A binder at this site has to satisfy charge and hydrophobicity at once. The target, a cupin domain-containing protein from Aliamphritea, presents acidic side chains that need polar partners among aromatic and aliphatic ones that favor burial. The binder is a nanobody. Every structure here is computed and every outcome inferred from those models, with nothing measured.

Target sequence: MAIFKMAGVQRAVTEALDDWGDTPVPEDGPASKLRGLAQTFDDDRVEVGVWEASPGRWRRQIEQAEMCYFLAGHCSYTDEAGVTTDIRAGDLLYFPANSLGIWEIHQPSRKVFIVHQ

Starting nanobody: QVQLVESGGGLVQAGGSLRLSCAVSGRTLGLYMGGWFRQAPGKEREFVAGISLFFGITYVADSAKGRFTISRDNAKNSVYLQMDSLKPEDTALYYCAAGRSRKKSHVLSPEFYEYWGQGTQVTVSS

The predicted pose of the binder on its target:
Amino acid sequence: MAIFKMAGVQRAVTEALDDWGDTPVPEDGPASKLRGLAQTFDDDRVEVGVWEASPGRWRRQIEQAEMCYFLAGHCSYTDEAGVTTDIRAGDLLYFPANSLGIWEIHQPSRKVFIVHQ
Amino acid sequence: QVQLVESGGGLVQAGGSLRLSCAVSGRTLGLYMGGWFRQAPGKEREFVAGISLFFGITYVADSAKGRFTISRDNAKNSVYLQMDSLKPEDTALYYCAAGRSRKKSHVLSPEFYEYWGQGTQVTVSS
């Protein structure tokens, strides 16, 4: 099996990212525009990718456990207990499976992520 | 690798209710859409209801709005279609489907679903 490499994830590769669509429009602000690239491996047991989000706010369940590392931006995730995690470039996060909460993107944000089933 | 199995179909009188279940098994990572489609004899397969898992939103076809509800149970890896106030014109073979697209507009169209069940028959007598 060959090593997979996604080159240049730190750089702005905006033109190369797929359009993942807009979030639902919140009552009091813009919809986030989501873009990214993702690929599955290991007979669809692992998904690896890069994700970008423009400012906005939406509810998101993270069904499979996810580790991610933020390359740029400023955002937060507020869980169902009302606990807000502030997130900035250089932060590494682990989301347990079935994490439910609200993303709020304060500044355009970019992360790399791995999801494992 | 991904398998979808429908259940819950049957014969019901007009005005009645049924709950369809779709059990999803196998390699489910990267599936971001779930949907229900139906096909009556001599007609094309049509969208009934769907869910964007990526955005957590649901869609229901105009013909079923207010009567059908789609839902998901993550613990059971299942998608459900609750059908209330059934009419004879709801008679069809109902298929569940799953897909990998993250785009919410793709939920409405069968061509964007990679995986399909065998179907379960719903028959509504007048």
């Amino acid at each position: 099996m060959a090593i997979f490499k996604m080159a240049g994830v730190q750089r702005a590769v905006t033109e190369a990212l797929d359009d993942w669509g807009d979030t639902p429009v919140p009552e009091d602000g813009p919809a986030s525009k989501l873009r990214g690239l993702a690929q599955t491996f290991d007979d669809d047991r692992v998904e690896v990718g890069v994700w970008e989000a423009s400012p906005g706010r939406w509810r998101r369940q993270i069904e499979q456990a996810e580790m991610c590392y933020f390359l740029a931006g400023h955002c937060s995730y507020t869980d169902e207990a009302g606990v807000t995690t502030d997130i900035r470039a250089g932060d590494l996060l682990y989301f347990p499976a079935n994490s439910l909460g609200i993303w709020e993107i304060h500044q355009p944000s970019r992360k790399v992520f791995i999801v494992h089933q | 690798q991904v398998q979808l199995v429908e259940s819950g179909g049957g014969l019901v009188q007009a005005g009645g209710s049924l709950r369809l279940s779709c059990a999803v098994s196998g390699r489910t990572l990267g599936l971001y859409m779930g949907g229900w489609f139906r096909q009556a004899p001599g007609k094309e397969r049509e969208f009934v209801a769907g869910i964007s898992l990526f955005f957590g939103i649901t869609y229901v076809a105009d013909s079923a709005k207010g009567r059908f509800t789609i839902s998901r149970d993550n613990a059971k890896n299942s998608v459900y279609l609750q059908m209330d106030s059934l009419k004879p014109e709801d008679t069809a073979l109902y298929y569940c489907a799953a897909g990998r697209s993250r785009k919410k507009s793709h939920v409405l169209s069968p061509e964007f679903y990679e995986y399909w069940g065998q179907g379960t028959q719903v028959t509504v007598s007048s």

Numbering runs sequentially along each chain, not by an antibody scheme. In the starting model, the nanobody's CDR1 lies against the target's D43 to E47 stretch and Q117, CDR2 covers the target's W20, L34 and the D22 to P24 loop, and CDR3 brings arginines to the target's D44 and E47. Each trial edits the parent, the best nanobody so far.

Trial 1 changes L to F at position 29 and Y to F at position 32, both in CDR1. Predicted binding is much weaker, and no reliable complex emerges. The parent's L29 nestles among the target's D44 to E47, Q64, V115 and Q117, where a rigid ring may fit poorly. F32 also lacks the hydroxyl for hydrogen bonding to target E47. Either edit could be responsible.

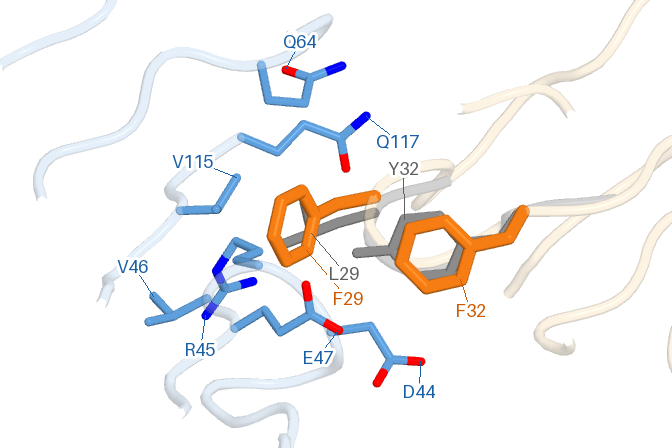
L to F at 29 and Y to F at 32, overlaid on the parent's pose near target D44 to E47 and Q117, with old side chains gray, new ones orange and target residues blue. In every panel, a dashed line is a polar contact in that particular model; the description keeps to bonds found in a majority of the models.

Trial 2 changes F to L at position 55 in CDR2 and K to P at position 104 in CDR3. Predicted binding is stronger, and both edits carry forward. F55 covers the target's D22, T23, P24 and L34, whereas L55 meets only T23. P104 trades a hydrogen bond to the target's D22 backbone for packing against G21. The contacts hardly explain the gain, though proline may help by stiffening the loop.

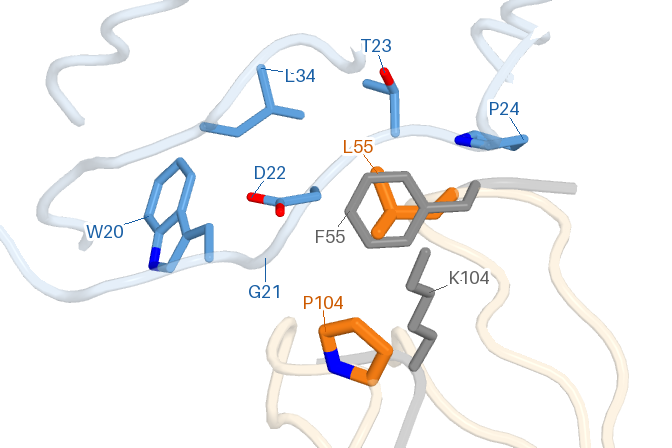
F to L at 55 and K to P at 104, beside target G21 to P24 and L34.

Trial 3 combines L to F at position 29, G to Y at 30, Y to M at 32 and R to S at 102. The result is much weaker predicted binding, without a dependable pose. Binder Y32 and R102 both engage the target's E47, and neither replacement can make the same hydrogen bond or salt bridge. Added bulk at 29 and 30 may also crowd CDR1.

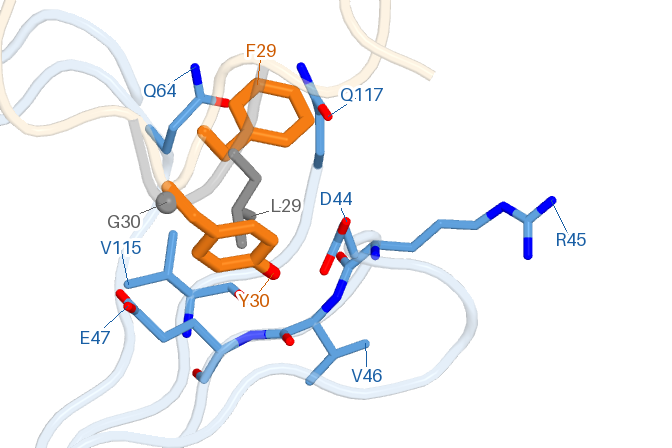
L to F at 29 and G to Y at 30, overlaid on the parent's pose near target D44 to E47.

Trial 4 makes F to L at position 54, L to F at 55, I to L at 57 and S to E at 101. Predicted binding weakens greatly, and the binder's placement is uncertain. The parent's F54 rests on the target's W20 and L34, and I57 on P24. Reshuffling these hydrophobic shapes may spoil the fit, while E101 brings negative charge toward an acidic site.

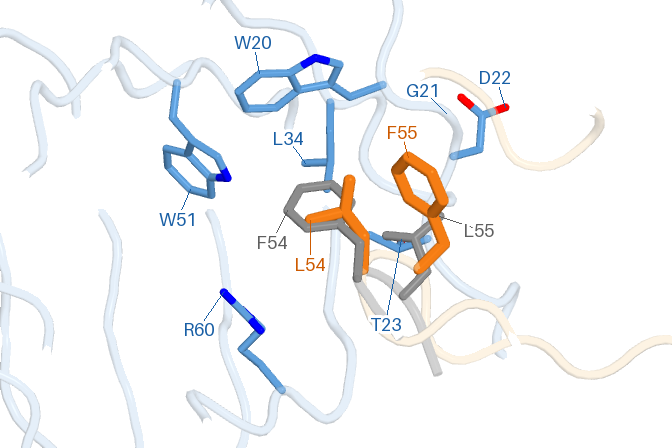
F to L at 54 and L to F at 55, overlaid on the parent's pose near target W20, T23 and L34.

Trial 5 pairs L to F at position 55 with R to G at 100, and predicted binding is weaker. F55 extends the leucine's contact with target T23 to W20, D22 and L34. However, G100 gives up the salt bridge to target D44, and binder P104 leaves target G21. The wider packing apparently does not repay those losses.

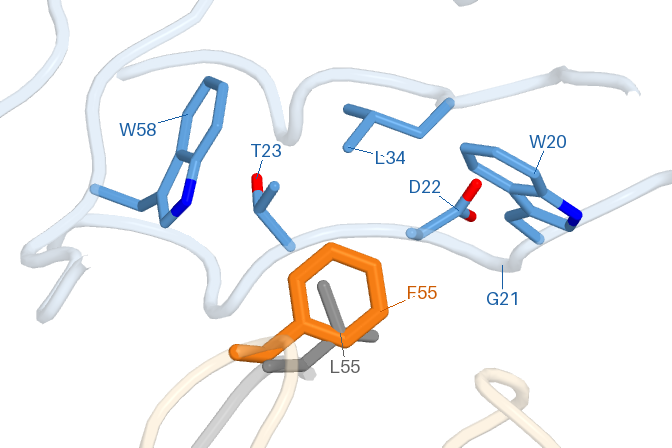
L to F at 55, beside target W20, D22, T23 and L34.

Trial 6 changes L to F at position 29 and G to P at 30. Predicted binding comes out weaker. F29 lies along the target's D44 to E47, but loses the leucine's packing on V115, H116 and Q117 and its backbone hydrogen bond to Q117. P30 only grazes the target. The ring, the constrained backbone or both seem to draw CDR1 off the target's C-terminal end.

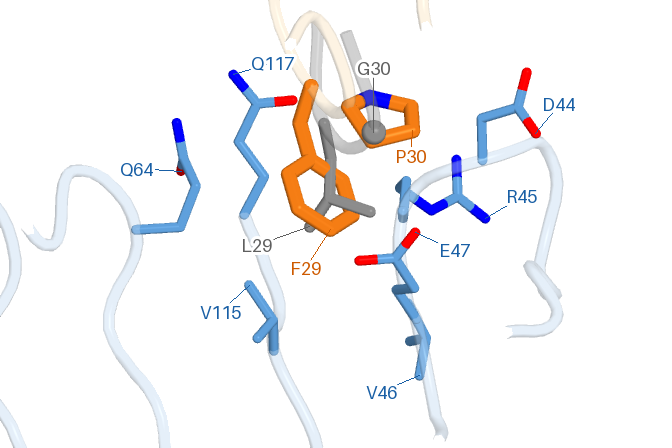
L to F at 29 and G to P at 30, near target D44 to E47, V115 and Q117.

Trial 7 brings T to N at position 28, Y to R at 32, F to H at 54 and R to E at 102. Predicted binding is far weaker, with no trustworthy arrangement. E102 replaces the salt-bridge partner of target E47 with a like charge, a plausible source of repulsion. The edits also disturb the parent's hydrogen bonds to target Q117 and E47 and put a more polar ring where F54 meets target W20.

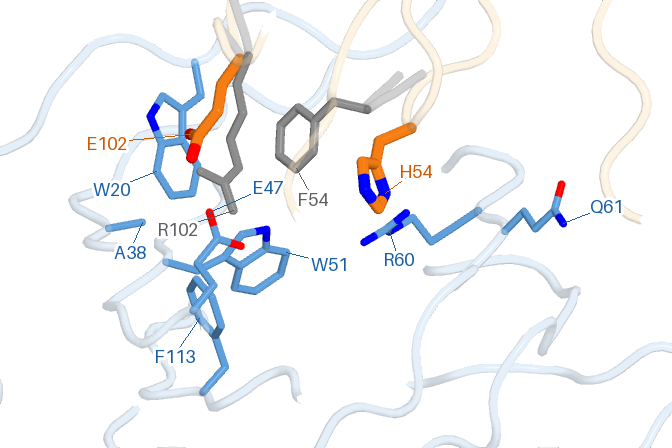
F to H at 54 and R to E at 102, overlaid on the parent's pose near target W20 and E47.

Trial 8 changes R to Y at position 27, F to I at 54, I to P at 57 and Y to F at 115. Much weaker predicted binding follows. Neutral Y27 loses the arginine's salt bridge to target D43. I54 touches target R60 instead of W20 and L34, and P57 no longer reaches P24, so both CDR1 and CDR2 loosen. Binder position 115 makes no lasting contact either way.

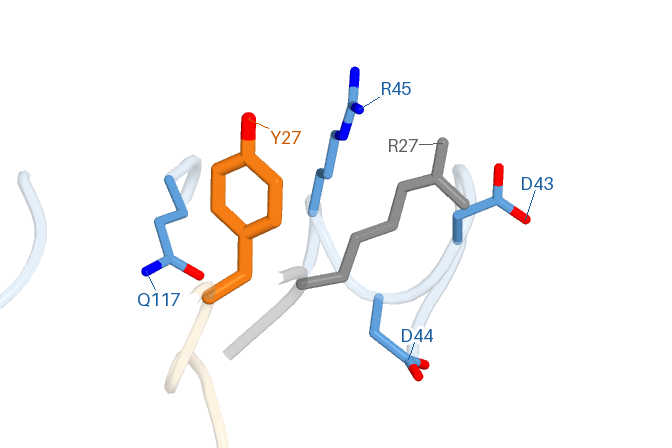
R to Y at 27, beside target D43, D44, R45 and Q117.

Trial 9 makes L to F at position 55 and I to F at 57, giving weaker predicted binding. F55 spreads over the target's W20 to T23 and L34, and F57 adds T23 to the isoleucine's contact with P24. As in trial 5, binder P104 loses target G21, which suggests that a ring at 55 competes for that space. More contact need not mean a better fit.

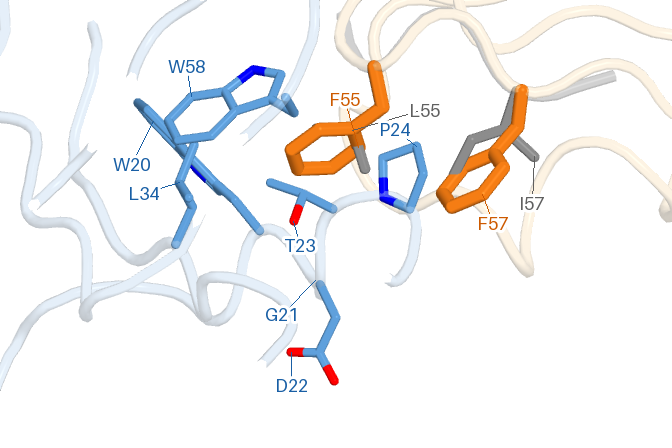
L to F at 55 and I to F at 57, along target W20 to P24 and L34.

Trial 10 changes L to Q at position 29 and Y to W at 32. Predicted binding is much weaker. Q29 touches the target's Q64 and Q117 but abandons R45 to E47, V115 and H116, and neighboring T28 loses its hydrogen bond to Q117. A polar amide probably suits this partly hydrophobic niche poorly. W32 merely brushes target E47, without the tyrosine's hydrogen bond.

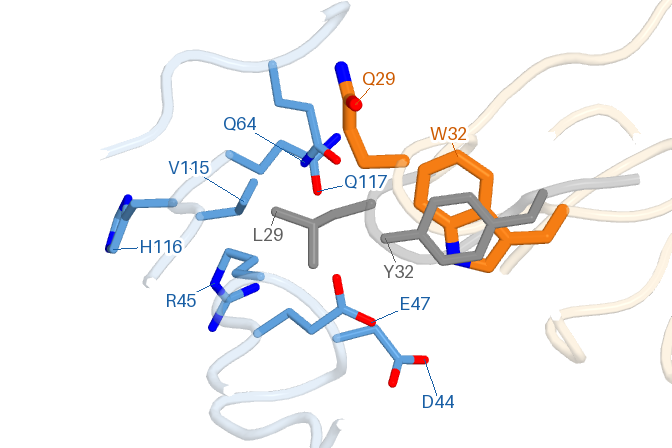
L to Q at 29 and Y to W at 32, near target E47, Q64, V115 and Q117.

Trial 11 combines Y to W at position 32, M to L at 33, F to W at 54 and H to D at 106. Predicted binding is stronger, and all four edits enter the parent. W54 keeps the phenylalanine's packing on target W20 and L34, reaches W51 and R60, and hydrogen bonds to the W20 backbone. Indole offers both a broad face and an NH donor, making this the likeliest contributor, though it is not isolated. Positions 33 and 106 stay clear of the target. W32 again forfeits the hydrogen bond to E47, so that bond appears dispensable, which points toward Q29 in trial 10.

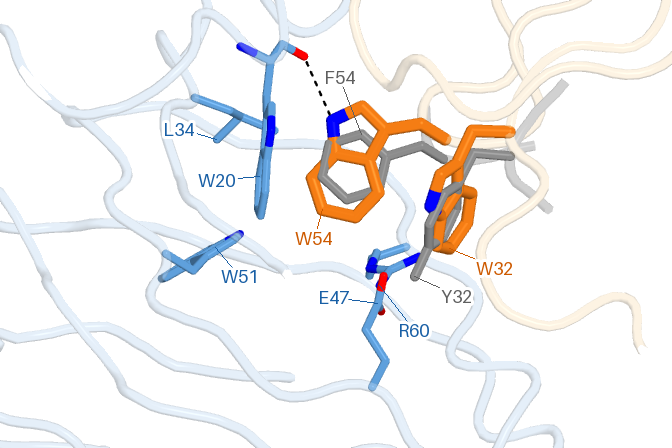
F to W at 54 and Y to W at 32, with target W20, L34, E47, W51 and R60.

Trial 12 makes R to K at position 27, T to S at 28, L to Y at 29 and W to M at 54. Predicted binding becomes far weaker, and the pose shifts. K27 retains the salt bridge to target D43 but not the arginine's backbone hydrogen bond or packing. S28 lets go of target Q117, while Y29 keeps only R45 and Q117. M54 meets W20 and E47, losing the indole's hydrogen bond and wider reach. Even conservative-looking edits can shed contacts that depend on shape.

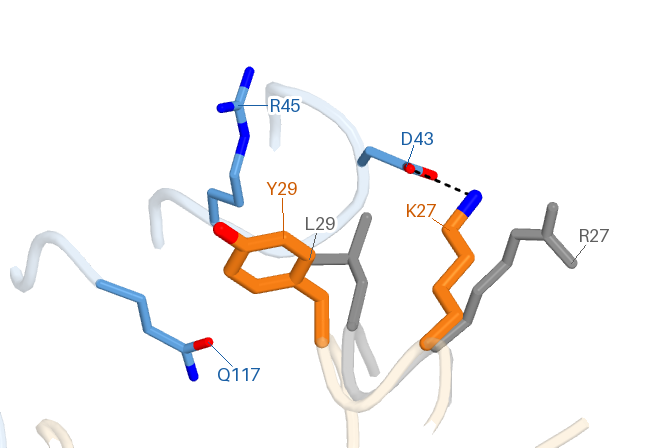
R to K at 27 and L to Y at 29, near target D43, R45 and Q117, with the parent overlaid on the new pose.

Trial 13 changes T to G at position 28, W to F at 54, L to I at 55 and P to N at 104. Here predicted binding is weaker. G28 loses the threonine's hydrogen bonds to target Q117, and F54 retreats to W20 and L34 without the indole's hydrogen bond. I55 exchanges target L34 for P24. N104 swaps packing on G21 for a hydrogen bond to the D22 backbone, evidently too little to compensate.

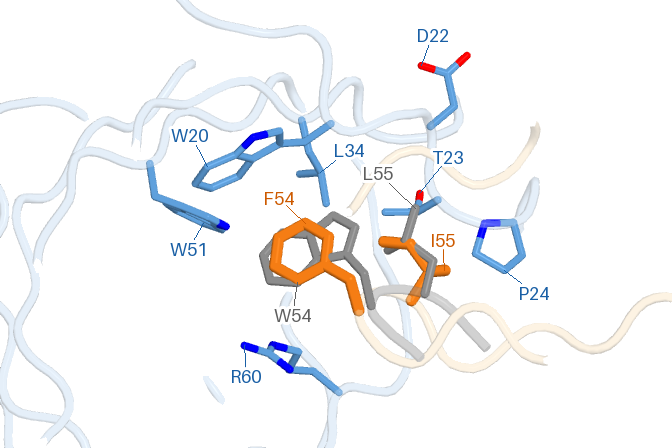
W to F at 54 and L to I at 55, near target W20, T23, P24, L34 and W51.

Trial 14 pairs T to L at position 28 with R to N at 102. Predicted binding is greatly weakened, leaving no credible pose. Leucine lacks the hydroxyl that T28 offers target Q117. Asparagine is short and neutral, unlikely to replace an arginine that both lies on target W20 and pairs with E47.

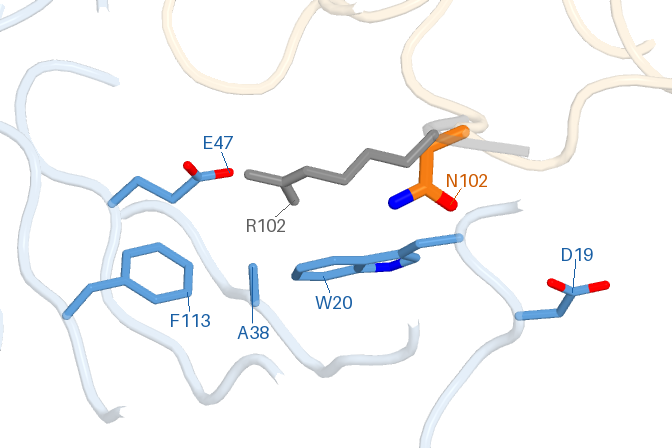
R to N at 102, overlaid on the parent's pose near target W20 and E47.

Trial 15 makes G to A at position 34, P to S at 104, D to L at 106 and S to R at 109. Predicted binding is much weaker. Among the edited residues, only P104 has a steady target contact, with G21, and serine loses it. Binder K103 also loses its salt bridge to target D19. The contacts explain so large a drop only partly, and CDR3 may have changed shape.

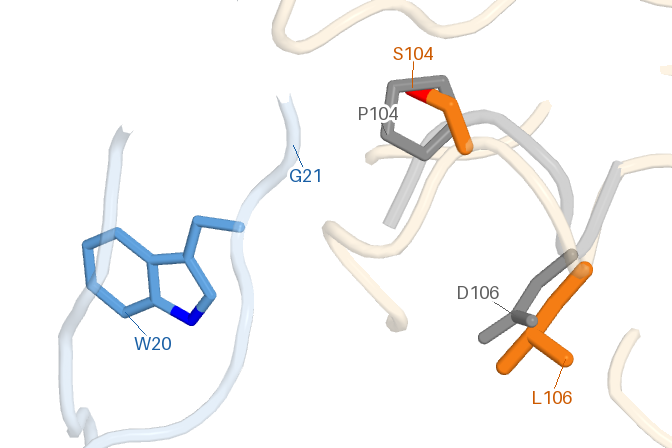
P to S at 104 and D to L at 106, near target W20 and G21.

The best design is that of trial 11, carrying W32, L33, W54, L55, P104 and D106. Its predicted binding is much stronger than the starting nanobody's, although the modelled interface is only moderately certain.

Final nanobody: QVQLVESGGGLVQAGGSLRLSCAVSGRTLGLWLGGWFRQAPGKEREFVAGISLWLGITYVADSAKGRFTISRDNAKNSVYLQMDSLKPEDTALYYCAAGRSRKPSDVLSPEFYEYWGQGTQVTVSS

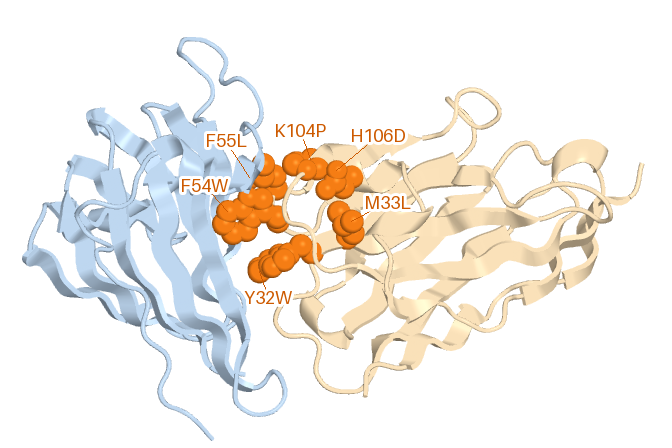
The final complex, with the target pale blue, the binder pale orange and side chains that differ from the start as orange spheres.

The predictions favor two hydrophobic anchors surrounded by complementary charge. One is leucine at binder position 29, between the target's D44 to E47 stretch and V115, with T28 hydrogen bonding to target Q117. The other is tryptophan at 54, against the target's W20, L34, W51 and R60. Nearby, the models prefer the modest bulk of binder L55 and I57 along target T23 and P24, and proline at 104 against target G21. Binder R27, R100, R102 and K103 pair with target D43, D44, E47 and D19 respectively, while framework R72 meets E63.

The predictions disfavor aromatic or polar replacements at 29, smaller side chains at 54, phenylalanine at 55 and loss of the arginines, especially R102, whose every replacement accompanies an unreliable pose. Because edits always come in groups, these preferences are inferred from recurring patterns rather than established residue by residue.